# A helical minibinder on the chi subunit of DNA polymerase III

The starting design is a 74-residue minibinder that rests its second and third helices against the chi subunit of DNA polymerase III. All structures and binding effects described here are computed, not measured.

Target sequence: MTKISFYLFETSQERQVESACRLCRKLVKQQQKLWWFCPDLELQKQLDERLWTFDRESFITHGIDQPHAFVCISSHLPTSKEWIVFNFNNQALEQMSEFSHIIEIIENTESAKQIGREKFKLYRRLGVEPRTFKL

Starting design: PSREEIREYLIESKETAKTSDDKQYLKYQVAFIYQLAKEIGDYDIARQAKALFPYVDEDIEKLIEGIDRIIAQL

Folding the sequences together gives this model.
């Protein structure tokens, strides 16, 4: 059954890209392979660039459409269940049963919270109760 | 991966550095050498690859020289 994790920022105004990088650092240290699903090509470029620079001490191998890297950034979804999928799209992943773990990072703005609520509702309609983490 | 596979990838990365202005792909290539070296436990090669990474933006000729030095060790 697909695991779905929502990361909420109750007091921080940190941007999604920054939080994604910090969570990614934690997961890669745990030997997890990450797929960053991002159909918005401008955001895809920002994610790629920021992951090199967000932390002077970390060095996380990643690339656009590079499935051998620790982090693969792509406008396409992965074809295997080995990946933890970070969903940077504004819509929930209706194909959720094809993945083992989906991560949603919800910024502390009203528009992002509204999008997050709609994603949460969809995952529940698909039969999975998302787990929530407050940051 | 093997030391020979890492050597082949270094050669490919050198060709990218000589023939392409795609810095983002070149950064990935250098970082992937680091990843492969760590996977086989060659931490000396991994350290050298990581040290070359800033040259992608700063000095392509020093990157190529550094790649050649690593190739010579493999």
């Amino acid at each position: 059954m697909t695991k779905i994790s929502f990361y909420l920022f109750e007091t921080s105004q940190e941007r999604q890209v920054e939080s994604a990088c910090r969570l990614c650092r934690k997961l890669v240290k745990q030997q997890q392979k990450l797929w960053w699903f991002c159909p918005d090509l401008e955001l895809q470029k920002q994610l790629d660039e920021r992951l090199w620079t967000f932390d002077r001490e970390s060095f996380i191998t990643h690339g656009i459409d590079q499935p051998h890297a620790f982090v693969c950034i792509s406008s396409h979804l992965p074809t295997s269940k080995e990946w933890i999928v970070f969903n940077f799209n504004n819509q929930a992943l209706e194909q959720m049963s094809e993945f083992s773990h989906i991560i949603e990072i919800i910024e502390n703005t009203e528009s992002a919270k509204q999008i997050g609520r709609e994603k949460f509702k969809l995952y529940r309609r698909l039969g999975v109760e998302p787990r929530t983490f407050k940051l | 991966p093997s030391r020979e596979e890492i050597r082949e990838y270094l050669i490919e990365s050198k060709e990218t550095a000589k023939t392409s202005d795609d810095k983002q792909y070149l950064k990935y290539q250098v970082a992937f050498i680091y990843q492969l070296a760590k996977e086989i436990g060659d931490y000396d090669i991994a350290r050298q690859a990581k040290a070359l990474f800033p040259y992608v933006d700063e000095d392509i000729e020093k990157l190529i020289e550094g790649i050649d030095r690593i190739i010579a060790q493999l």

Binder helix 2 runs from target helix residues D48 and W52 across a mostly loop surface that includes F59, T61, Q66, H68, A69 and F70. Helix 3 adds contacts with target W52 and F59. Each trial alters the parent sequence, the best design up to that point. Substitutions always refer to the binder.

## The two helices around target F59

Trial 1 is F32M/Y34E, in helix 2. F32 lies against target T61 and H68, and Y34 against F59. Introducing the pair is predicted to lower binding sharply, so the parent sequence stays. No reliable pose emerges. A carboxylate probably suits the F59 ring poorly, though either substitution could be responsible.

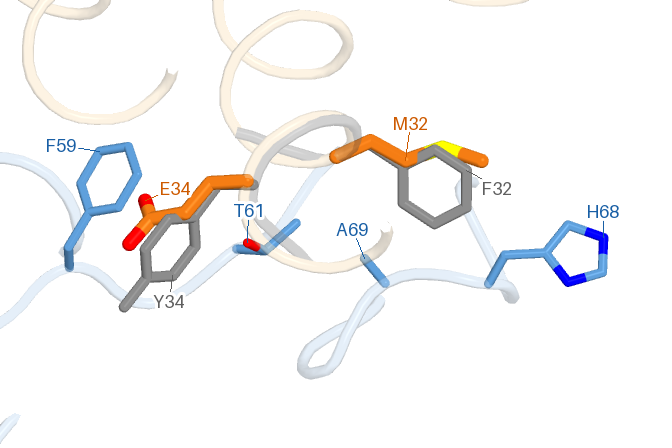
F32M/Y34E overlaid on the parent pose near target F59, T61 and H68, with old side chains gray, new ones orange and target residues blue. Only one of the repeated predictions is pictured each time, with dashes for its possible hydrogen bonds; some don't hold up in repeat predictions, and the text doesn't count them.

Trial 2 is Y25K/K50S. Y25 grazes target Q66, while K50, in helix 3, rests on F59. If both were made, binding would probably be badly compromised, and they are dropped. The binder finds no settled position. Serine may be too short to cover F59, but its effect is entangled with that of Y25K.

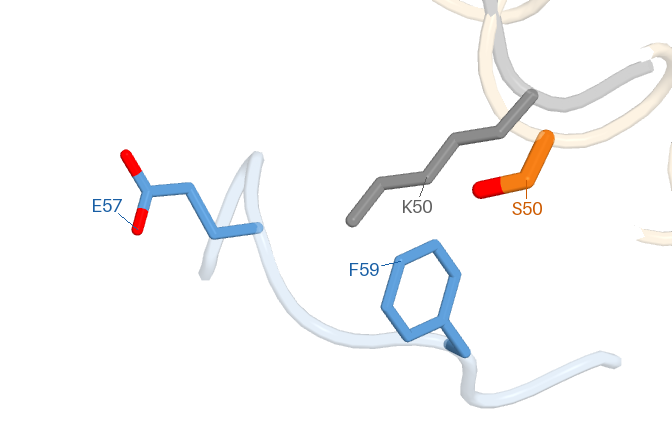
K50S beside target E57 and F59.

Trial 3 is F53R, replacing a helix 3 ring that packs against target W52 and F59. The prediction: a better binder, which becomes the parent sequence. Arginine keeps both contacts, hydrogen-bonds to the W52 backbone and touches target R56 despite their like charges. Its long stem and polar tip plausibly provide packing and bonding together. Elsewhere, binder Q35 gains a hydrogen bond to target T61 and K50 one to the E57 backbone, while binder V56 meets W52 and A31 leaves it.

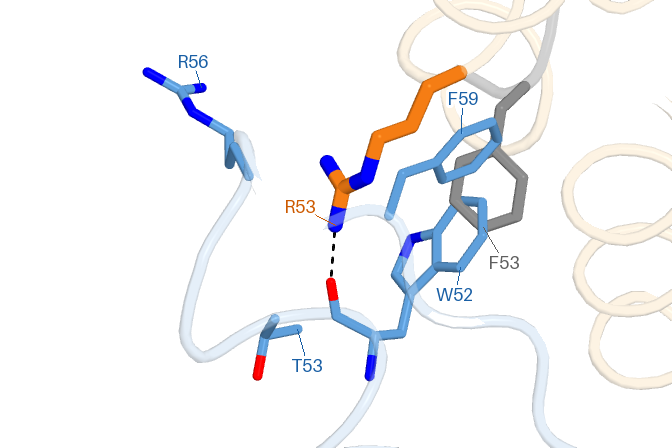
F53R among target W52, T53, R56 and F59.

## Helix 2 along the target loops, with helix 3 alongside

Trial 4 is A31H. A31 sits against target F59 and T61, and its backbone hydrogen-bonds to T61. Judged against the parent sequence, histidine confers greatly diminished predicted binding and is not kept. There is no dependable pose, perhaps because the larger ring is hard to accommodate in this particular sequence.

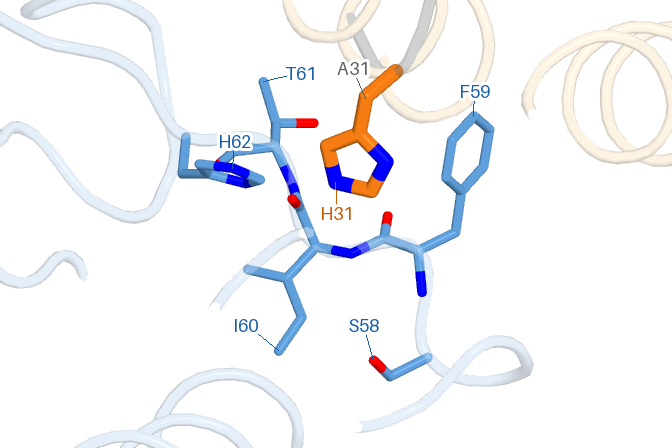
A31H overlaid on the parent pose beside target F59, I60 and T61.

Trial 5 is V30A/F32W/Y34K/V56L. V30 brushes target F59, F32 contacts T61 and H68, Y34 covers F59, and V56 touches W52. The expected effect on affinity is strongly detrimental, and the parent sequence stands. The complex is too uncertain to read. Charge at position 34 is again a suspect, but only one of several.

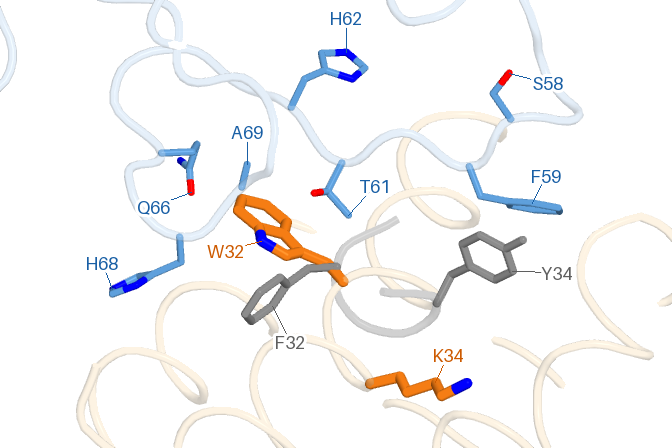
F32W/Y34K near target F59, T61 and H68.

Trial 6 is K50V. The lysine packs on target E57 and F59, forming a salt bridge and a hydrogen bond with E57. Introducing valine is predicted to lower binding steeply, so lysine stays. No convincing pose remains. A short, branched side chain probably lacks the reach needed here, and it also favors a helix less.

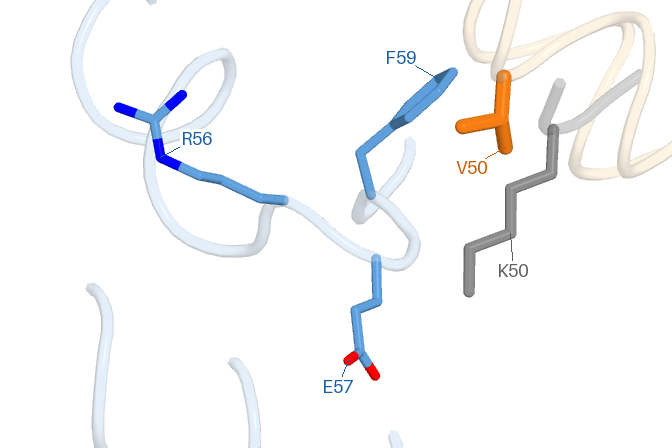
K50V near target R56, E57 and F59.

Trial 7 is K27Y/Y28N/A31V/R53I. K27 touches target W52, Y28 spans T61, Q66 and A69, A31 meets F59 and T61, and R53 engages W52, R56 and F59. With all four made, binding would probably be severely compromised, and the set is discarded. The pose is unresolved, and no single cause can be separated from so broad a change.

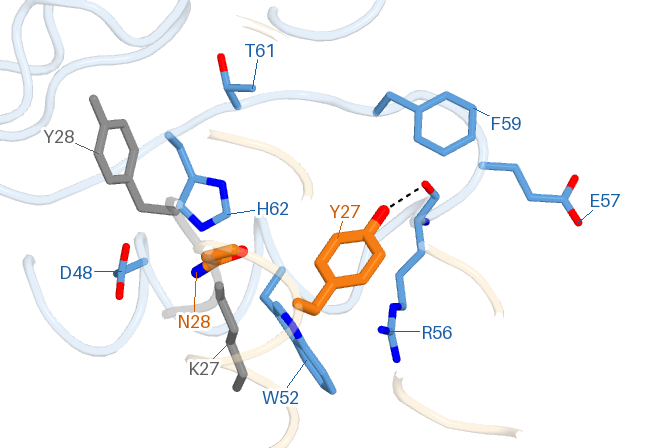
Y28N/K27Y near target D48, W52 and T61.

Trial 8 is A31H/F32Y, at neighbors that both touch target T61, with A31 also on F59 and F32 on H68. The prediction: a much worse binder, not carried forward. Again no trustworthy pose appears. Histidine alone behaves the same way in this parent sequence, so the trial says little about tyrosine.

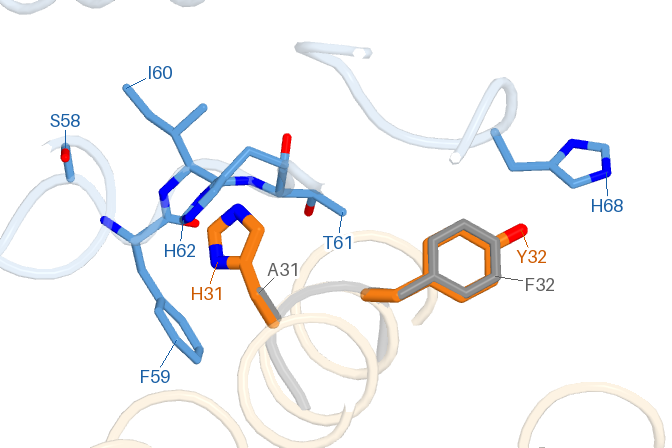
A31H/F32Y overlaid on the parent pose near target F59, T61 and H68.

Trial 9 is Y25N/V30M/A49F/K50M. Y25 rests on target Q66, V30 and A49 skim F59, and K50 contacts E57 and F59. Against the parent sequence, the set confers diminished predicted binding and is left behind. M30, F49 and M50 all pack on target F59, and binder R53 bonds to the target S58 backbone. However, N25 loses steady contact, M50 cannot make lysine's polar bonds, and the links to target H68 and the backbone bond from A31 to T61 disappear. More packing on F59 apparently does not repay these losses.

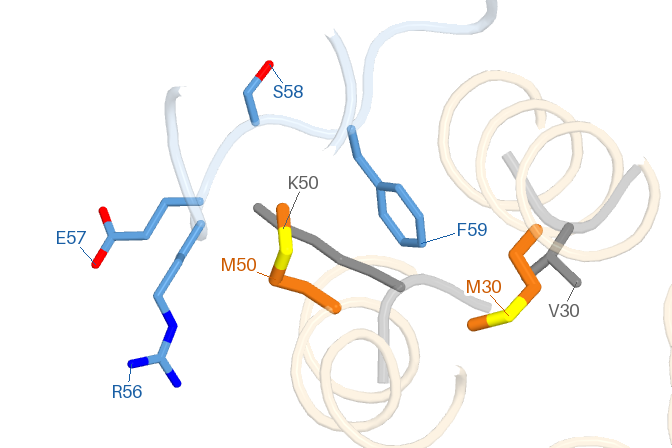
K50M/V30M near target E57, S58 and F59.

Trial 10 is Y28V, replacing the ring that stretches over target T61, Q66 and A69. The expected effect on affinity is heavily detrimental, so tyrosine remains. The binder no longer docks reliably, probably because valine covers too little of this broad patch.

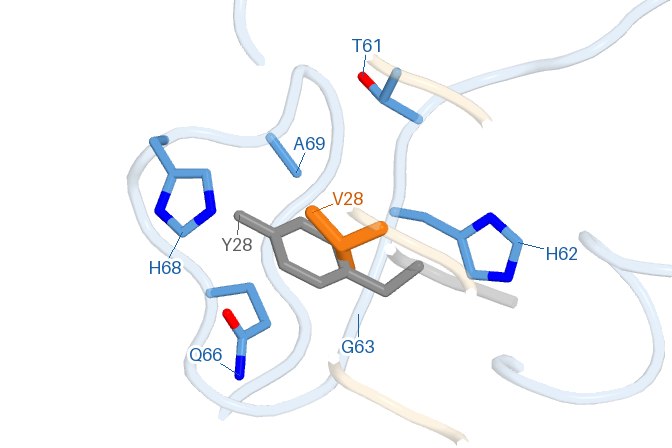
Y28V facing target T61, Q66 and A69.

Trial 11 is Y9F/S20T/Q24S/A31H. Y9, in helix 1, and S20, in a loop, make no lasting target contact. Q24 hydrogen-bonds to target D48, and A31 sits on F59 and T61. Introducing all four is predicted to raise binding, and they enter the parent sequence.

F9 and T20 stay off the interface, and S24 preserves the bond to target D48. H31 retains alanine's contacts, extends to target W52 and I60, and hydrogen-bonds to the I60 backbone. Binder Q35 and K50 lose their bonds to the target backbone. Since A31H alone is strongly unfavorable, its companions seem to make it usable, although the contacts do not show how.

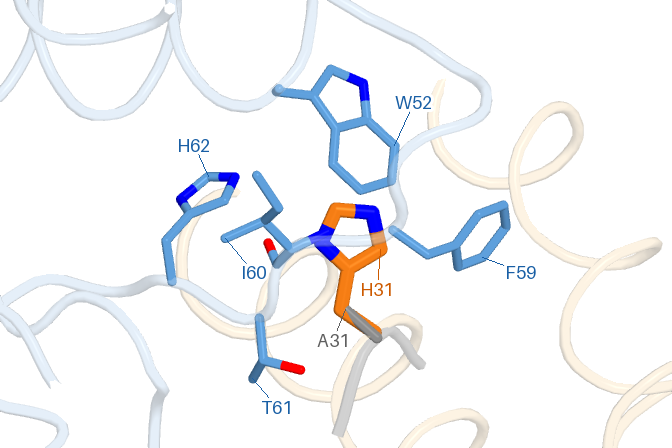
A31H among target W52, F59, I60 and T61.

## The binder face from target W52 to F70

Trial 12 is K27F/H31N. K27 lies on target W52, and H31 touches W52 and F59 through T61. If both were made, binding would probably be much compromised, so neither is adopted. No clear pose forms. Asparagine may fill less space than histidine, or phenylalanine may crowd W52.

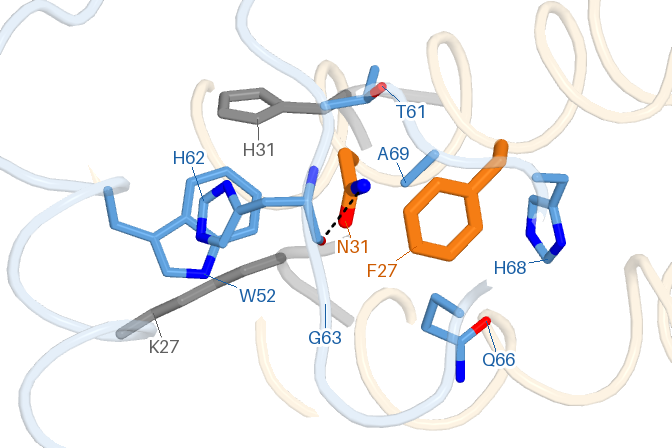
H31N/K27F near target W52, T61 and H62.

Trial 13 is Y34S, removing a ring that packs against target F59. The prediction: a far worse binder, leaving the parent sequence unchanged. Docking becomes uncertain. This lone substitution suggests that F59 needs a sizeable nonpolar surface opposite it, which serine cannot supply.

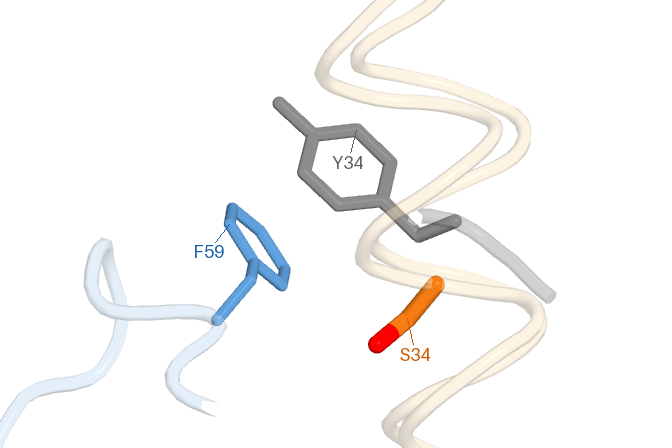
Y34S opposite target F59.

Trial 14 is F32Y/Y34F. F32 contacts target T61 and H68, and Y34 contacts F59. Judged against the parent sequence, the pair confers essentially no change in predicted binding and is not taken up. Both new rings keep the same partners, suggesting that the hydroxyl is dispensable at 34 and tolerated at 32.

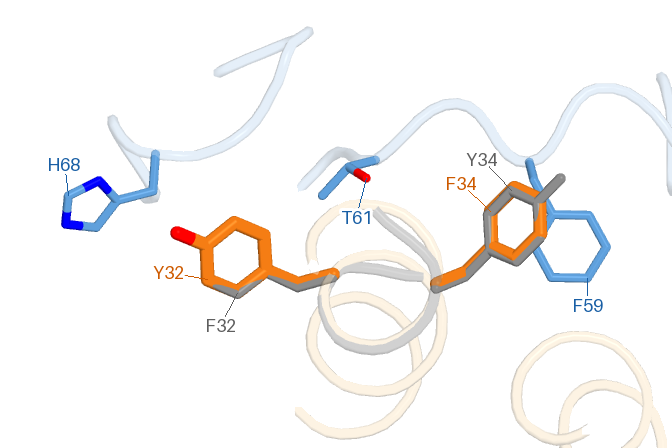
F32Y/Y34F beside target F59, T61 and H68.

Trial 15 is K27Y/Q35E. K27 rests on target W52, while Q35 hydrogen-bonds to T61 and touches F70. The expected effect on affinity is severely detrimental, and the pair is rejected. No firm pose is found. Glutamate gives up the amide's ability to donate hydrogen bonds, but losing lysine near target D48 and E49 could matter too.

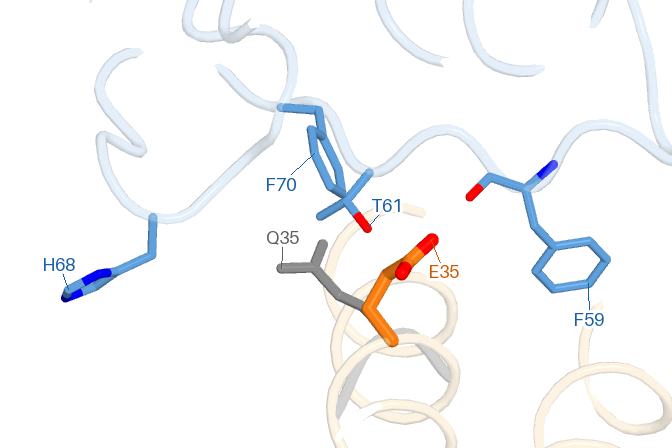
Q35E overlaid on the parent pose near target T61, H68 and F70.

Trial 16 is P1M/Y28N/H31A/D57E. P1 has no steady target contact. Y28 covers target T61, H62, Q66 and A69, H31 spans W52 and F59 through T61, and binder D57 hydrogen-bonds to W52. Introducing the set is predicted to lower binding greatly, so the parent sequence holds. The placement is unreliable. Shrinking two central rings is a plausible cause, though neither change is isolated here.

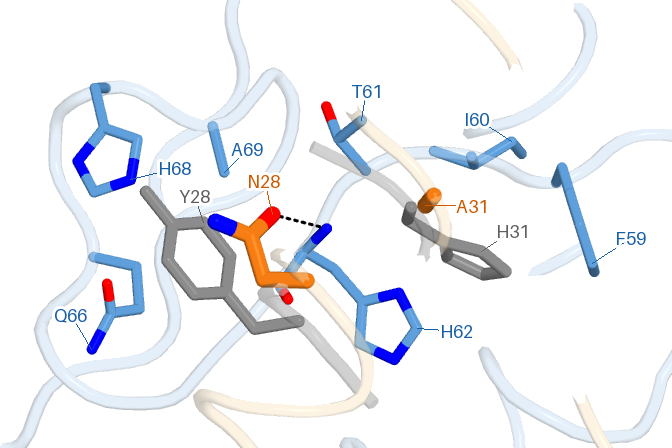
Y28N/H31A near target I60, T61, Q66 and A69.

Trial 17 is F32Y/Y34L, replacing the phenylalanine on target T61 and H68 and the tyrosine on F59. With both made, binding would probably be improved, and this becomes the parent sequence. The new residues keep those partners. Binder Q35 regains its bond to the target H68 backbone, while K50 loses its salt bridge to E57. Only position 34 differs from trial 14, so alongside Y32, leucine outperforms phenylalanine, perhaps by fitting F59 more comfortably.

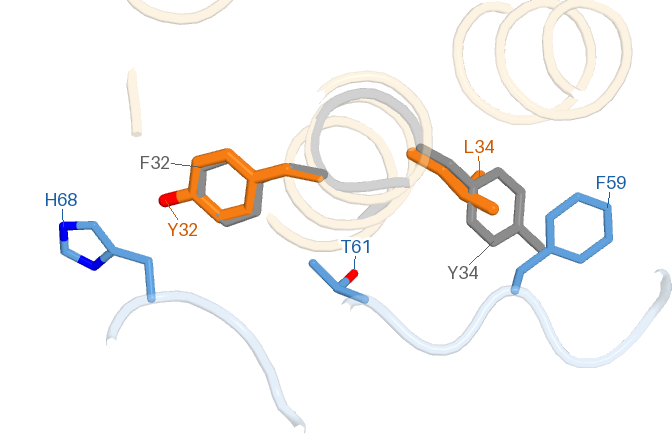
F32Y/Y34L beside target F59, T61 and H68.

Trial 18 is K50Y/D57F, in helix 3. K50 packs on target F59, and D57 hydrogen-bonds to W52. The prediction: a much worse binder, which is not retained. No credible pose results. Phenylalanine cannot reproduce aspartate's bond, and either ring might obstruct docking.

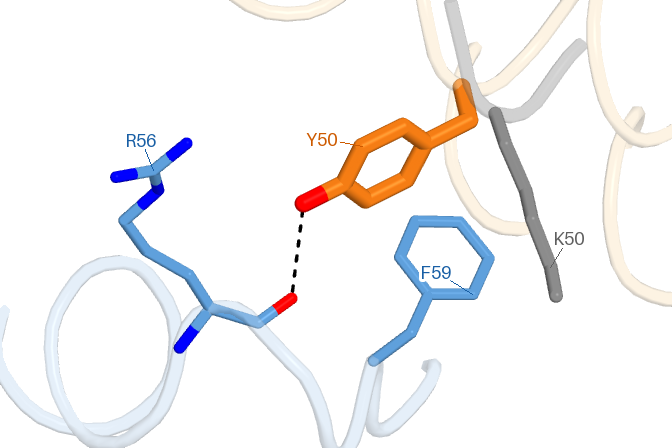
K50Y near target R56 and F59.

## The whole interface

The best design is that of trial 17, carrying Y9F/S20T/Q24S/A31H/F32Y/Y34L/F53R. Its interface is confidently modelled, and its predicted binding is far better than that of the starting design.

Final design: PSREEIREFLIESKETAKTTDDKSYLKYQVHYILQLAKEIGDYDIARQAKALRPYVDEDIEKLIEGIDRIIAQL

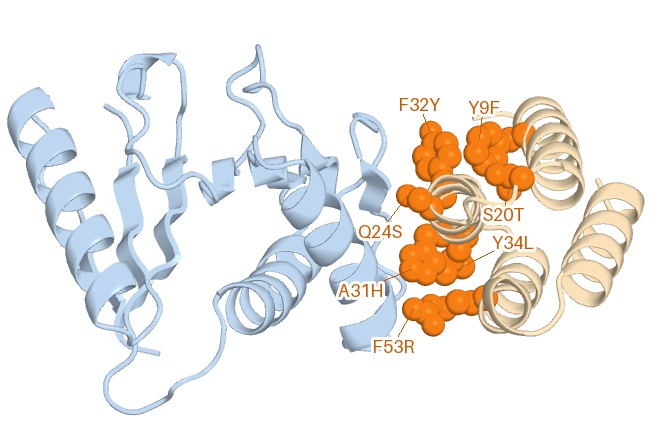
The final complex, with the target pale blue, the binder pale orange and side chains that differ from the start as orange spheres.

The predictions favor a binder that covers target W52, F59 and T61 while hydrogen-bonding to the nearby backbone. On helix 2, they favor a large ring at 28, phenylalanine or tyrosine at 32, and a sizeable hydrophobic residue at 34, preferably leucine alongside Y32. Histidine at 31 bonds to the target I60 backbone, but is favored only in the company of Y9F/S20T/Q24S. Binder S24, K27 and Q35 supply polar links to target D48, E49, and T61 and H68 respectively, though none is tested alone.

On helix 3, the predictions favor arginine at 53 and a long, flexible lysine at 50, whose salt bridge appears dispensable. Binder V56 and D57 complete the contact with target W52. The clearest things to avoid are short side chains at 28, 34 and 50. Charge at 34 or 35 and aromatic rings at 27 also look unfavorable, with less certainty, because they appear only alongside other substitutions.